Redesigning an antibody Fv against a Pseudomonas cupin domain protein

The target, a cupin domain-containing protein from Pseudomonas: MSGLTFFKLSDPGIGETGAPAADRLVEGAPTWTTWQLDQQSDRNVATGIWEVTPGAYRSVKGTTWEYCHILSGVSELIEDGQLPRRIQAGDSFVMKPGFTGVWKVLETTRKVWVTVEQQE

The starting Fv: VH: QVQLVESGGGSVQPGRSLRLSCEASGFKFSEYSMHWVRQPPGKGLEWVSSISSDGTYKAYADSVKGRFTISRDNARNSLYLQMNSLRLEDTAFYYCAKAKNGGDHPGLYLAYWGQGTLVTVSS VL: QSVLTQPPSASGTPGQRVTISCSGSSSISVYGSVYWYQQLPGTAPKLLIYRIDFRSSGVPDRFSGSRSGTSASLAISGLRSEDEADYYCAARVNPTINVQVFGTGTKVTVL

Predicted starting complex, target first:
């Protein structure tokens, strides 16, 4: 098997669509699409692309460590008890295990992501 | 490690009630939706009911609406299924199940299953 | 509600390739993804393939998934006697909670 997986960020193929669960919805009717493009199952690592339409939802990371790089759009991350932080194309950040807050989507936002799931 | 242990199955006559329990461990139970799936002996899998992480949203298969009630106690890491007005066709193994995660990347697949508890409805 | 249709059975001899289809137009096309479960006799179902073609941890690479239009397929290459089991596809039917519908099931027999 090749040691490389390449992403086509502008055309990632067929994705899996969804929306926040009812108890996670904060505002509007955001919907998202997830493209998982590679994984290392033995190490609980996955990576891909995700896109969400305007609205707001509660983000709960649980045991997930997630690196995000924003490709397009504008959102705010509002960690519980903190002021909103704007995120937009070119921004990179990590959402750590235990994070709780609100992801508010101002303009349809697309990101590249890497998740590592901590074994429970 | 994730563990799900069902209990409360047994034999009952039609029209009677049973309450199933699922005890969860190895994860932060209150952060995940939980699910019941059943399987009549020798037949296929059927989704029965689901409950959101805080218990405020519940969904049921048409075949059980009005008769079954799903609930959870997040302080006790327990999932329940109250089954009223039981019918012969409710005879099945009942499984408690959990998705891999409940985060922003939807874990739309049931990665963790209990071993099931048998409910037999017969006259 | 939506029905995911599978052949009731499939068979092969050791070393052969067996393919199981899953058809269920609206659920697969709307939500984009298909999952596969293996159930060995007397055991709970086990997640085998998720998001069309990703193998769950510990699943050998002789198991593979694919999708074409509104149909999905599970292929088992290099068939072994331990692959004798029931196989179910599943797809999402409700975005509000993680709700899935299961396929009708396929019994795989190793001859």
């Amino acid at each position: 098997m090749s040691g490389l997986t390449f992403f086509k960020l502008s055309d990632p193929g067929i994705g899996e669509t969804g929306a926040p669960a009812a108890d996670r919805l904060v505002e509007g009717a955001p919907t998202w699409t997830t493209w998982q493009l590679d994984q290392q199952s033995d190490r609980n690592v996955a990576t891909g692309i995700w896109e969400v339409t305007p609205g707001a939802y509660r983000s709960v990371k649980g045991t997930t460590w997630e690196y995000c790089h924003i490709l397009s759009g504008v959102s705010e991350l509002i960690e519980d008890g903190q002021l909103p932080r704007r995120i937009q194309a070119g921004d990179s950040f990590v959402m750590k295990p235990g994070f709780t807050g609100v992801w508010k989507v101002l303009e349809t936002t697309r990101k590249v992501w890497v998740t590592v799931e901590q074994q429970e | 490690q994730v563990q799900l242990v069902e209990s409360g199955g047994g034999s009952v006559q039609p029209g009677r009630s049973l309450r199933l329990s699922c005890e969860a461990s190895g994860f932060k139970f209150s952060e995940y939706s939980m699910h019941w799936v059943r399987q009549p002996p020798g037949k296929g899998l059927e989704w029965v009911s689901s409950i959101s992480s805080d218990g405020t949203y519940k969904a049921y298969a048409d075949s059980v609406k009005g008769r079954f009630t799903i609930s959870r106690d997040n302080a006790r890491n327990s999932l329940y299924l109250q089954m009223n007005s039981l019918r012969l066709e409710d005879t099945a193994f009942y499984y408690c199940a959990k998705a891999k995660n409940g985060g922003d990347h939807p874990g739309l697949y049931l990665a963790y299953w209990g071993q099931g508890t048998l409910v037999t409805v017969s006259s | 509600q939506s029905v995911l249709t599978q052949p009731p059975s499939a068979s092969g001899t050791p070393g052969q390739r067996v393919t199981i289809s899953c058809s269920g137009s609206s659920s697969i096309s709307v939500y984009g993804s298909v999952y596969w479960y293996q159930q060995l006799p007397g055991t709970a179902p086990k997640l085998l393939i998720y998001r069309i073609d990703f193998r769950s941890s510990g699943v050998p690479d002789r198991f593979s998934g694919s999708r074409s239009g509104t149909s999905a397929s599970l292929a088992i290459s290099g068939l072994r006697s331990e692959d004798e089991a029931d196989y179910y596809c599943a797809a999402r039917v409700n975005p509000t909670i993680n709700v899935q519908v299961f396929g009708t099931g396929t019994k795989v027999t190793v001859l």

Numbering runs sequentially along each chain rather than by an antibody scheme. Binder residues are labelled heavy or light; all others are the target's.

The site spanned several strands, neighbouring loops and a short helical stretch. The heavy chain met Asp23 and Arg24 and reached Trp50, Lys61 and Trp113, while the light chain lay along Ile14 to Thr17 and Gln36 to Ser41. All structures and outcomes here were computed, and none was tested experimentally. Each trial was compared with the parent, the best design up to that point.

1. Heavy Glu31→Ala shortened a CDR-H1 residue that packed against Val60 and hydrogen-bonded to Arg24 through its backbone. The swap compromised predicted affinity and was dropped. Alanine only grazed Arg24, and heavy Gly102 lost its bond to that arginine, although heavy Ser53 gained one. The longer, acidic side chain probably helped seat the loop.

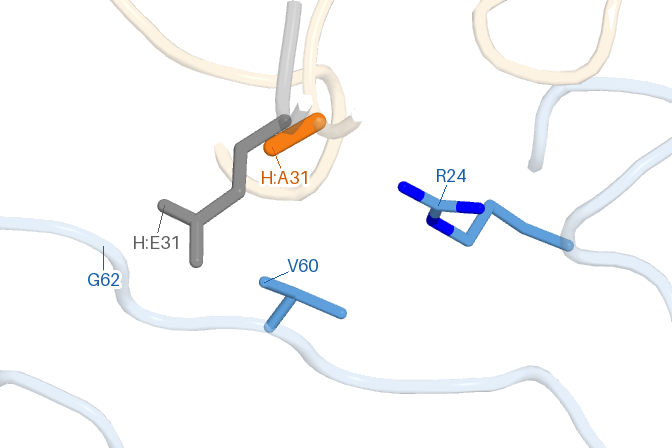
Heavy Glu31→Ala beside Arg24, Val60 and Gly62, with the old side chain gray, the new one orange and target residues blue. In every panel, a dashed line is a polar contact in that particular model; a bond that most other predictions lack is treated as absent in the text.

2. Light Arg92→Lys changed a CDR-L3 residue that hydrogen-bonded to the backbone of Thr17. With lysine introduced, computed affinity held steady, and the parent stayed. Lysine made the same bond, suggesting that either long, positive donor could serve.

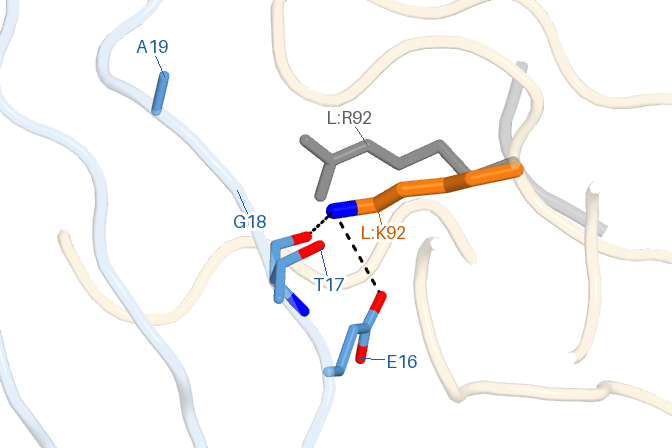
Light Arg92→Lys with Glu16, Thr17, Gly18 and Ala19.

3. Heavy Asn101→Asp/light Arg51→Lys/light Ser56→Ala altered, respectively, a hydrogen-bond partner of Glu117, a residue that salt-bridged Glu16 and bonded to Gln36, and one that brushed Ser41. Their predicted effect was to weaken binding, so they were discarded. The aspartate put negative charge near Glu117, the lysine kept Gln36 but lost the salt bridge, and light Tyr31 lost its bond to Thr17. Repulsion and the missing bridge were both plausible causes, but neither was isolated.

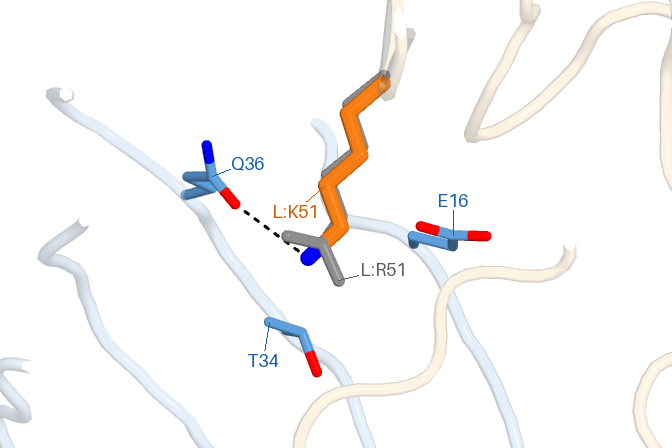
Light Arg51→Lys with Glu16, Thr34 and Gln36.

4. Light Arg55→Ser replaced a CDR-L2 residue whose backbone bonded to Gln39 and Ser41. With this swap, modelled binding weakened sharply, and the parent stayed. The variant could not be placed reliably on the target. Serine can make the same backbone bonds, so the contacts did not explain the loss.

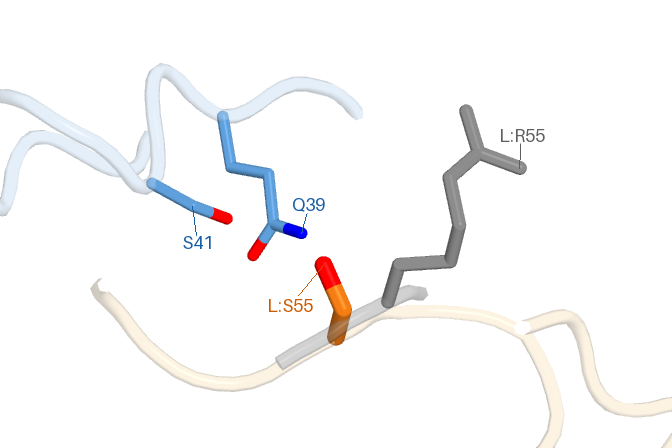
Light Arg55→Ser with Gln39 and Ser41.

5. Heavy Gly102→Asn added a side chain in CDR-H3, where the backbone bonded to Arg24. The variant's predicted grip was tighter than before, and it became the parent. The bond persisted and no new contact appeared. Asparagine may have restricted a flexible loop.

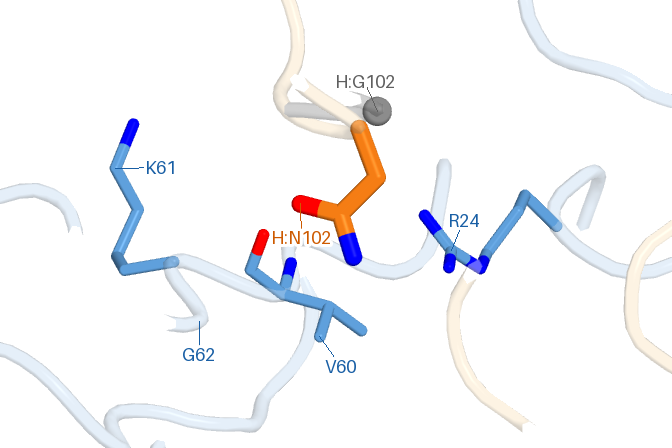
Heavy Gly102→Asn with Arg24, Val60, Lys61 and Gly62.

6. Heavy Tyr112→Arg/light Arg51→Tyr/light Phe54→Trp replaced a tyrosine that skimmed Glu120, the arginine paired with Glu16 and Gln36, and a ring lying along Gln36 to Gln39. Together they severely compromised predicted affinity and were rejected. No dependable model of the complex emerged. Lost charge pairing or crowding by the new rings might have been responsible.

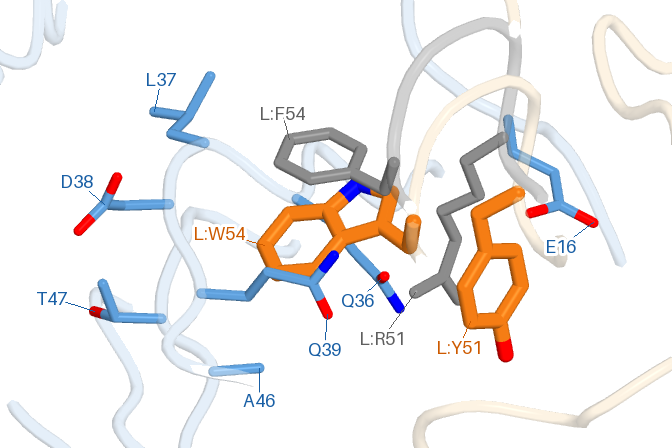
Light Phe54→Trp/light Arg51→Tyr with Glu16, Gln36 to Gln39, Ala46 and Thr47.

7. Light Tyr31→Ser removed a CDR-L1 ring at a position bonded to Thr17, backbone to backbone. With serine introduced, computed affinity fell, and tyrosine was retained. The bond survived, leaving no obvious explanation, though the ring may have supported the loop's shape.

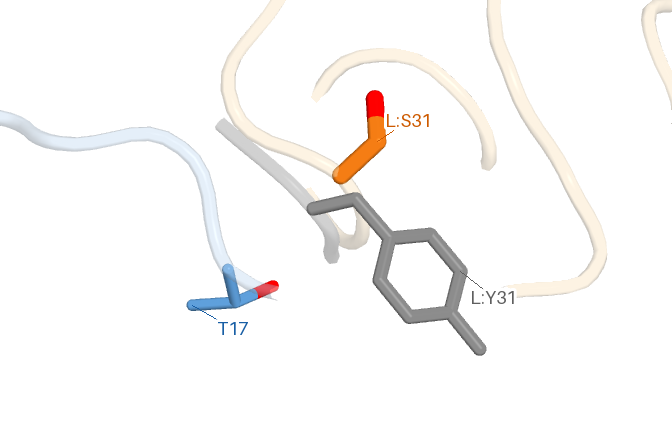
Light Tyr31→Ser with Thr17.

8. Heavy Tyr57→Ser/heavy Tyr109→Arg/light Thr96→Tyr changed a ring resting on Ala22, a residue without lasting target contact, and a threonine that by now packed against Ala19. Their predicted effect was to strengthen binding, and all three were carried forward. The serine scarcely reached Ala22, the arginine stayed clear of the target, and the new tyrosine still met Ala19. Hydrogen bonds appeared elsewhere: heavy Tyr32 to Glu120, heavy His105 to Thr34 and light Ser33 to Glu16. The Fv may have settled more favourably, but no single swap could be credited.

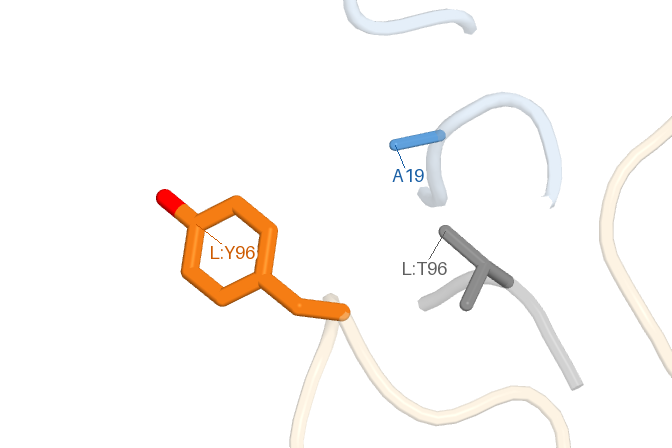
Light Thr96→Tyr with Ala19, the earlier binder overlaid on the new pose.

9. Light Ser33→Ala removed the hydroxyl from a CDR-L1 residue that packed against and hydrogen-bonded to Glu16. With it gone, modelled binding weakened greatly, and the parent stayed. Alanine kept the packing but not the bond, while the heavy Tyr32 and heavy His105 bonds just gained also disappeared. A small donor beside this carboxylate apparently helped position the wider interface.

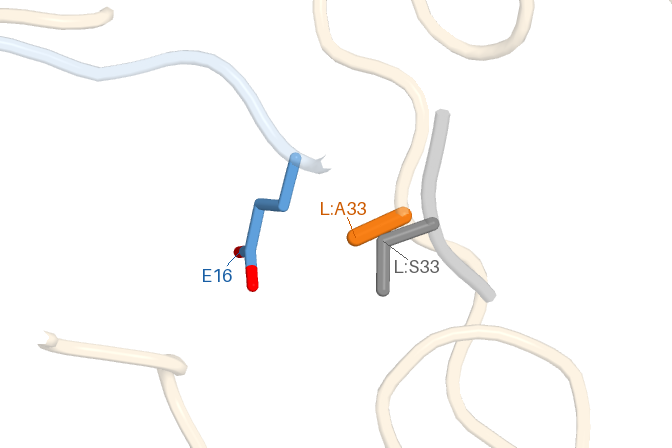
Light Ser33→Ala with Glu16.

10. Heavy Asp54→Ile replaced a CDR-H2 residue that packed against Asp23 and bonded to it through the backbone, with the two negative charges close together. The variant's predicted grip was tighter, and it became the parent. Isoleucine kept both contacts, and relief of repulsion was the likely benefit. Heavy Ser52 gained a bond to Asp23 as heavy Ser53 lost one. Heavy Asn101 now bonded to Thr64 and the Lys61 backbone, while heavy Asn102 released Arg24.

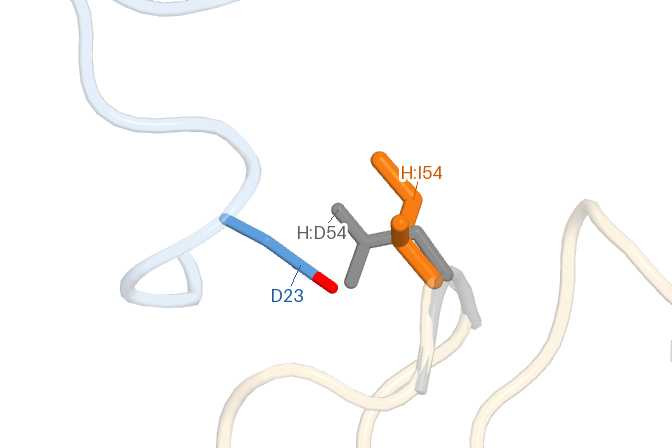
Heavy Asp54→Ile with Asp23.

11. Light Tyr31→Ser was tried on this parent, where the backbone still paired with Thr17. The swap badly compromised predicted affinity and was dropped. This time serine made no persistent target contact, and heavy Asn101 traded its new bonds for one to Glu117. Both serine results fitted a structural role for the ring.

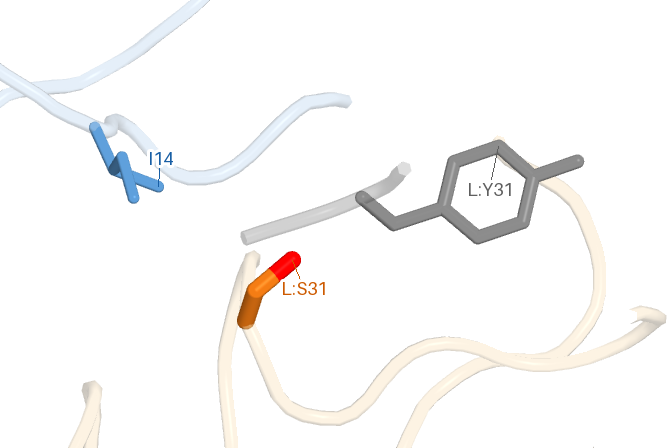
Light Tyr31→Ser with Ile14, the earlier binder overlaid on the new pose.

12. Light Pro95→Ile changed a CDR-L3 residue bonded to Ala19, backbone to backbone. With isoleucine introduced, computed affinity was essentially unchanged, so proline stayed. Isoleucine kept the bond and added packing against Thr17 and Gly18, but heavy Val2 and heavy Tyr32 lost touch with Glu120. Gains and losses may have cancelled.

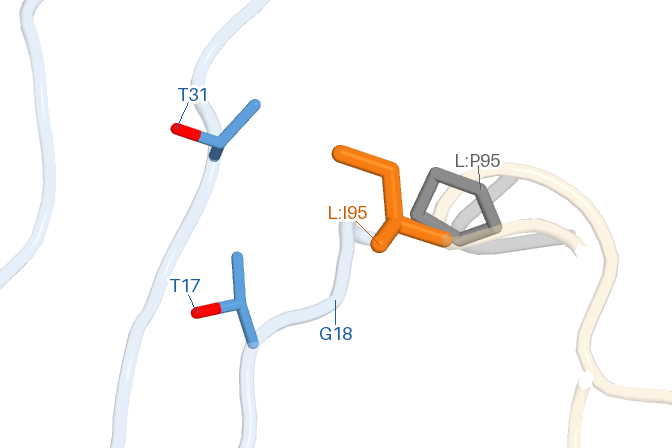
Light Pro95→Ile with Thr17, Gly18 and Thr31.

13. Light Gly32→Ser/light Asp53→Gln/light Pro95→Ile changed a glycine that grazed Ile14 to Glu16, an aspartate without stable target contact, and the proline paired with Ala19. Their predicted effect was to weaken binding, and none was kept. Isoleucine again met Thr17 and Gly18 but lacked the Ala19 bond, and heavy Asn101 lost Lys61 and Thr64. Since isoleucine alone had been neutral, the other swaps or the combination probably caused the decline.

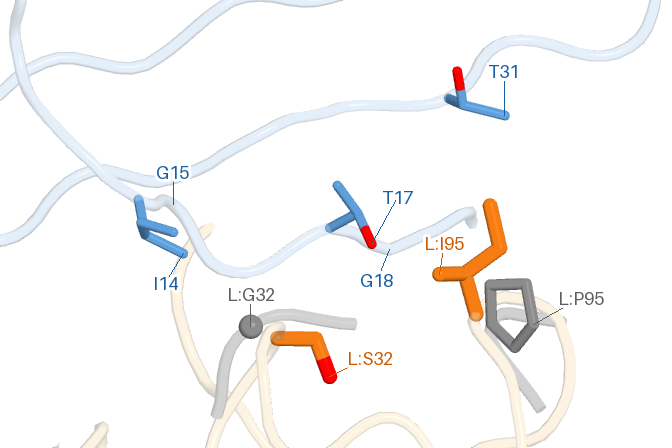
Light Pro95→Ile/light Gly32→Ser with Ile14, Gly15, Thr17, Gly18 and Thr31.

14. Heavy Tyr32→Ser/heavy Ser52→Asn/light Tyr31→Ser altered the hydrogen-bond partners of Glu120, Asp23 and Thr17, respectively. With these swaps, modelled binding weakened drastically, and the parent stayed. The variant's position on the target was uncertain. Light Tyr31→Ser had been costly alone, so the heavy swaps could not be judged.

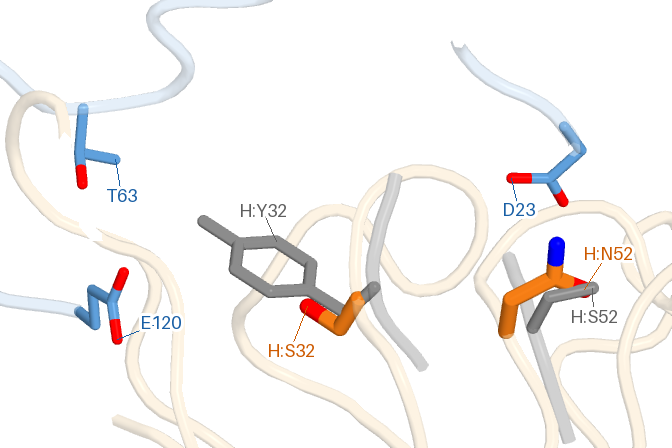
Heavy Ser52→Asn/heavy Tyr32→Ser with Asp23, Thr63 and Glu120, the variant overlaid on the earlier design's pose.

The best design came from trial 10 and carried heavy Asp54→Ile/heavy Tyr57→Ser/heavy Gly102→Asn/heavy Tyr109→Arg/light Thr96→Tyr. Its interface was confidently modelled, and its predicted binding far exceeded that of the starting Fv.

Its sequence: VH: QVQLVESGGGSVQPGRSLRLSCEASGFKFSEYSMHWVRQPPGKGLEWVSSISSIGTSKAYADSVKGRFTISRDNARNSLYLQMNSLRLEDTAFYYCAKAKNNGDHPGLRLAYWGQGTLVTVSS VL: QSVLTQPPSASGTPGQRVTISCSGSSSISVYGSVYWYQQLPGTAPKLLIYRIDFRSSGVPDRFSGSRSGTSASLAISGLRSEDEADYYCAARVNPYINVQVFGTGTKVTVL

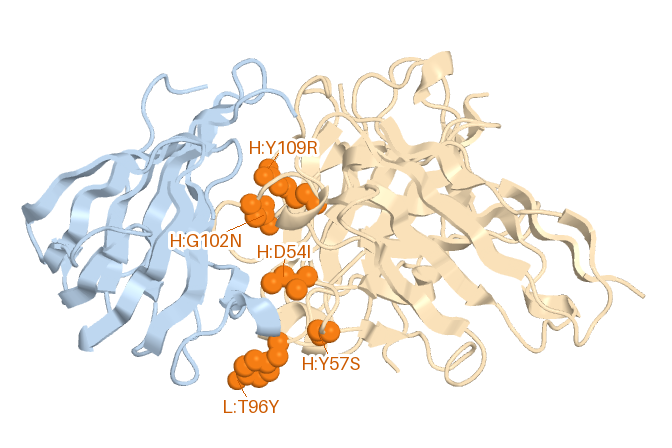
The final complex, with the target pale blue, the binder pale orange and side chains that differ from the start as orange spheres.

Overall, the predictions favoured positive and hydroxyl-bearing side chains around Glu16: light Arg51, Tyr35 and Ser33, although the serine's hydrogen bond was not seen in every model. Light 92 accepted arginine or lysine. Light Tyr31 and light Arg55 mattered more than their backbone contacts suggested, and light Phe54 supplied a flat ring along Gln36 to Gln39.

On the heavy chain, the models preferred glutamate at 31, asparagine at 102 and uncharged isoleucine at 54. At the centre, heavy Asp104 paired with Lys61, heavy His105 lay against Trp50 and Trp113, and heavy Pro106 packed on Trp32; these were never varied. The predictions argued against negative charge beside Asp23, and possibly Glu117, and against shortening heavy Glu31, light Tyr31 or light Arg55 or removing the hydroxyl of light Ser33.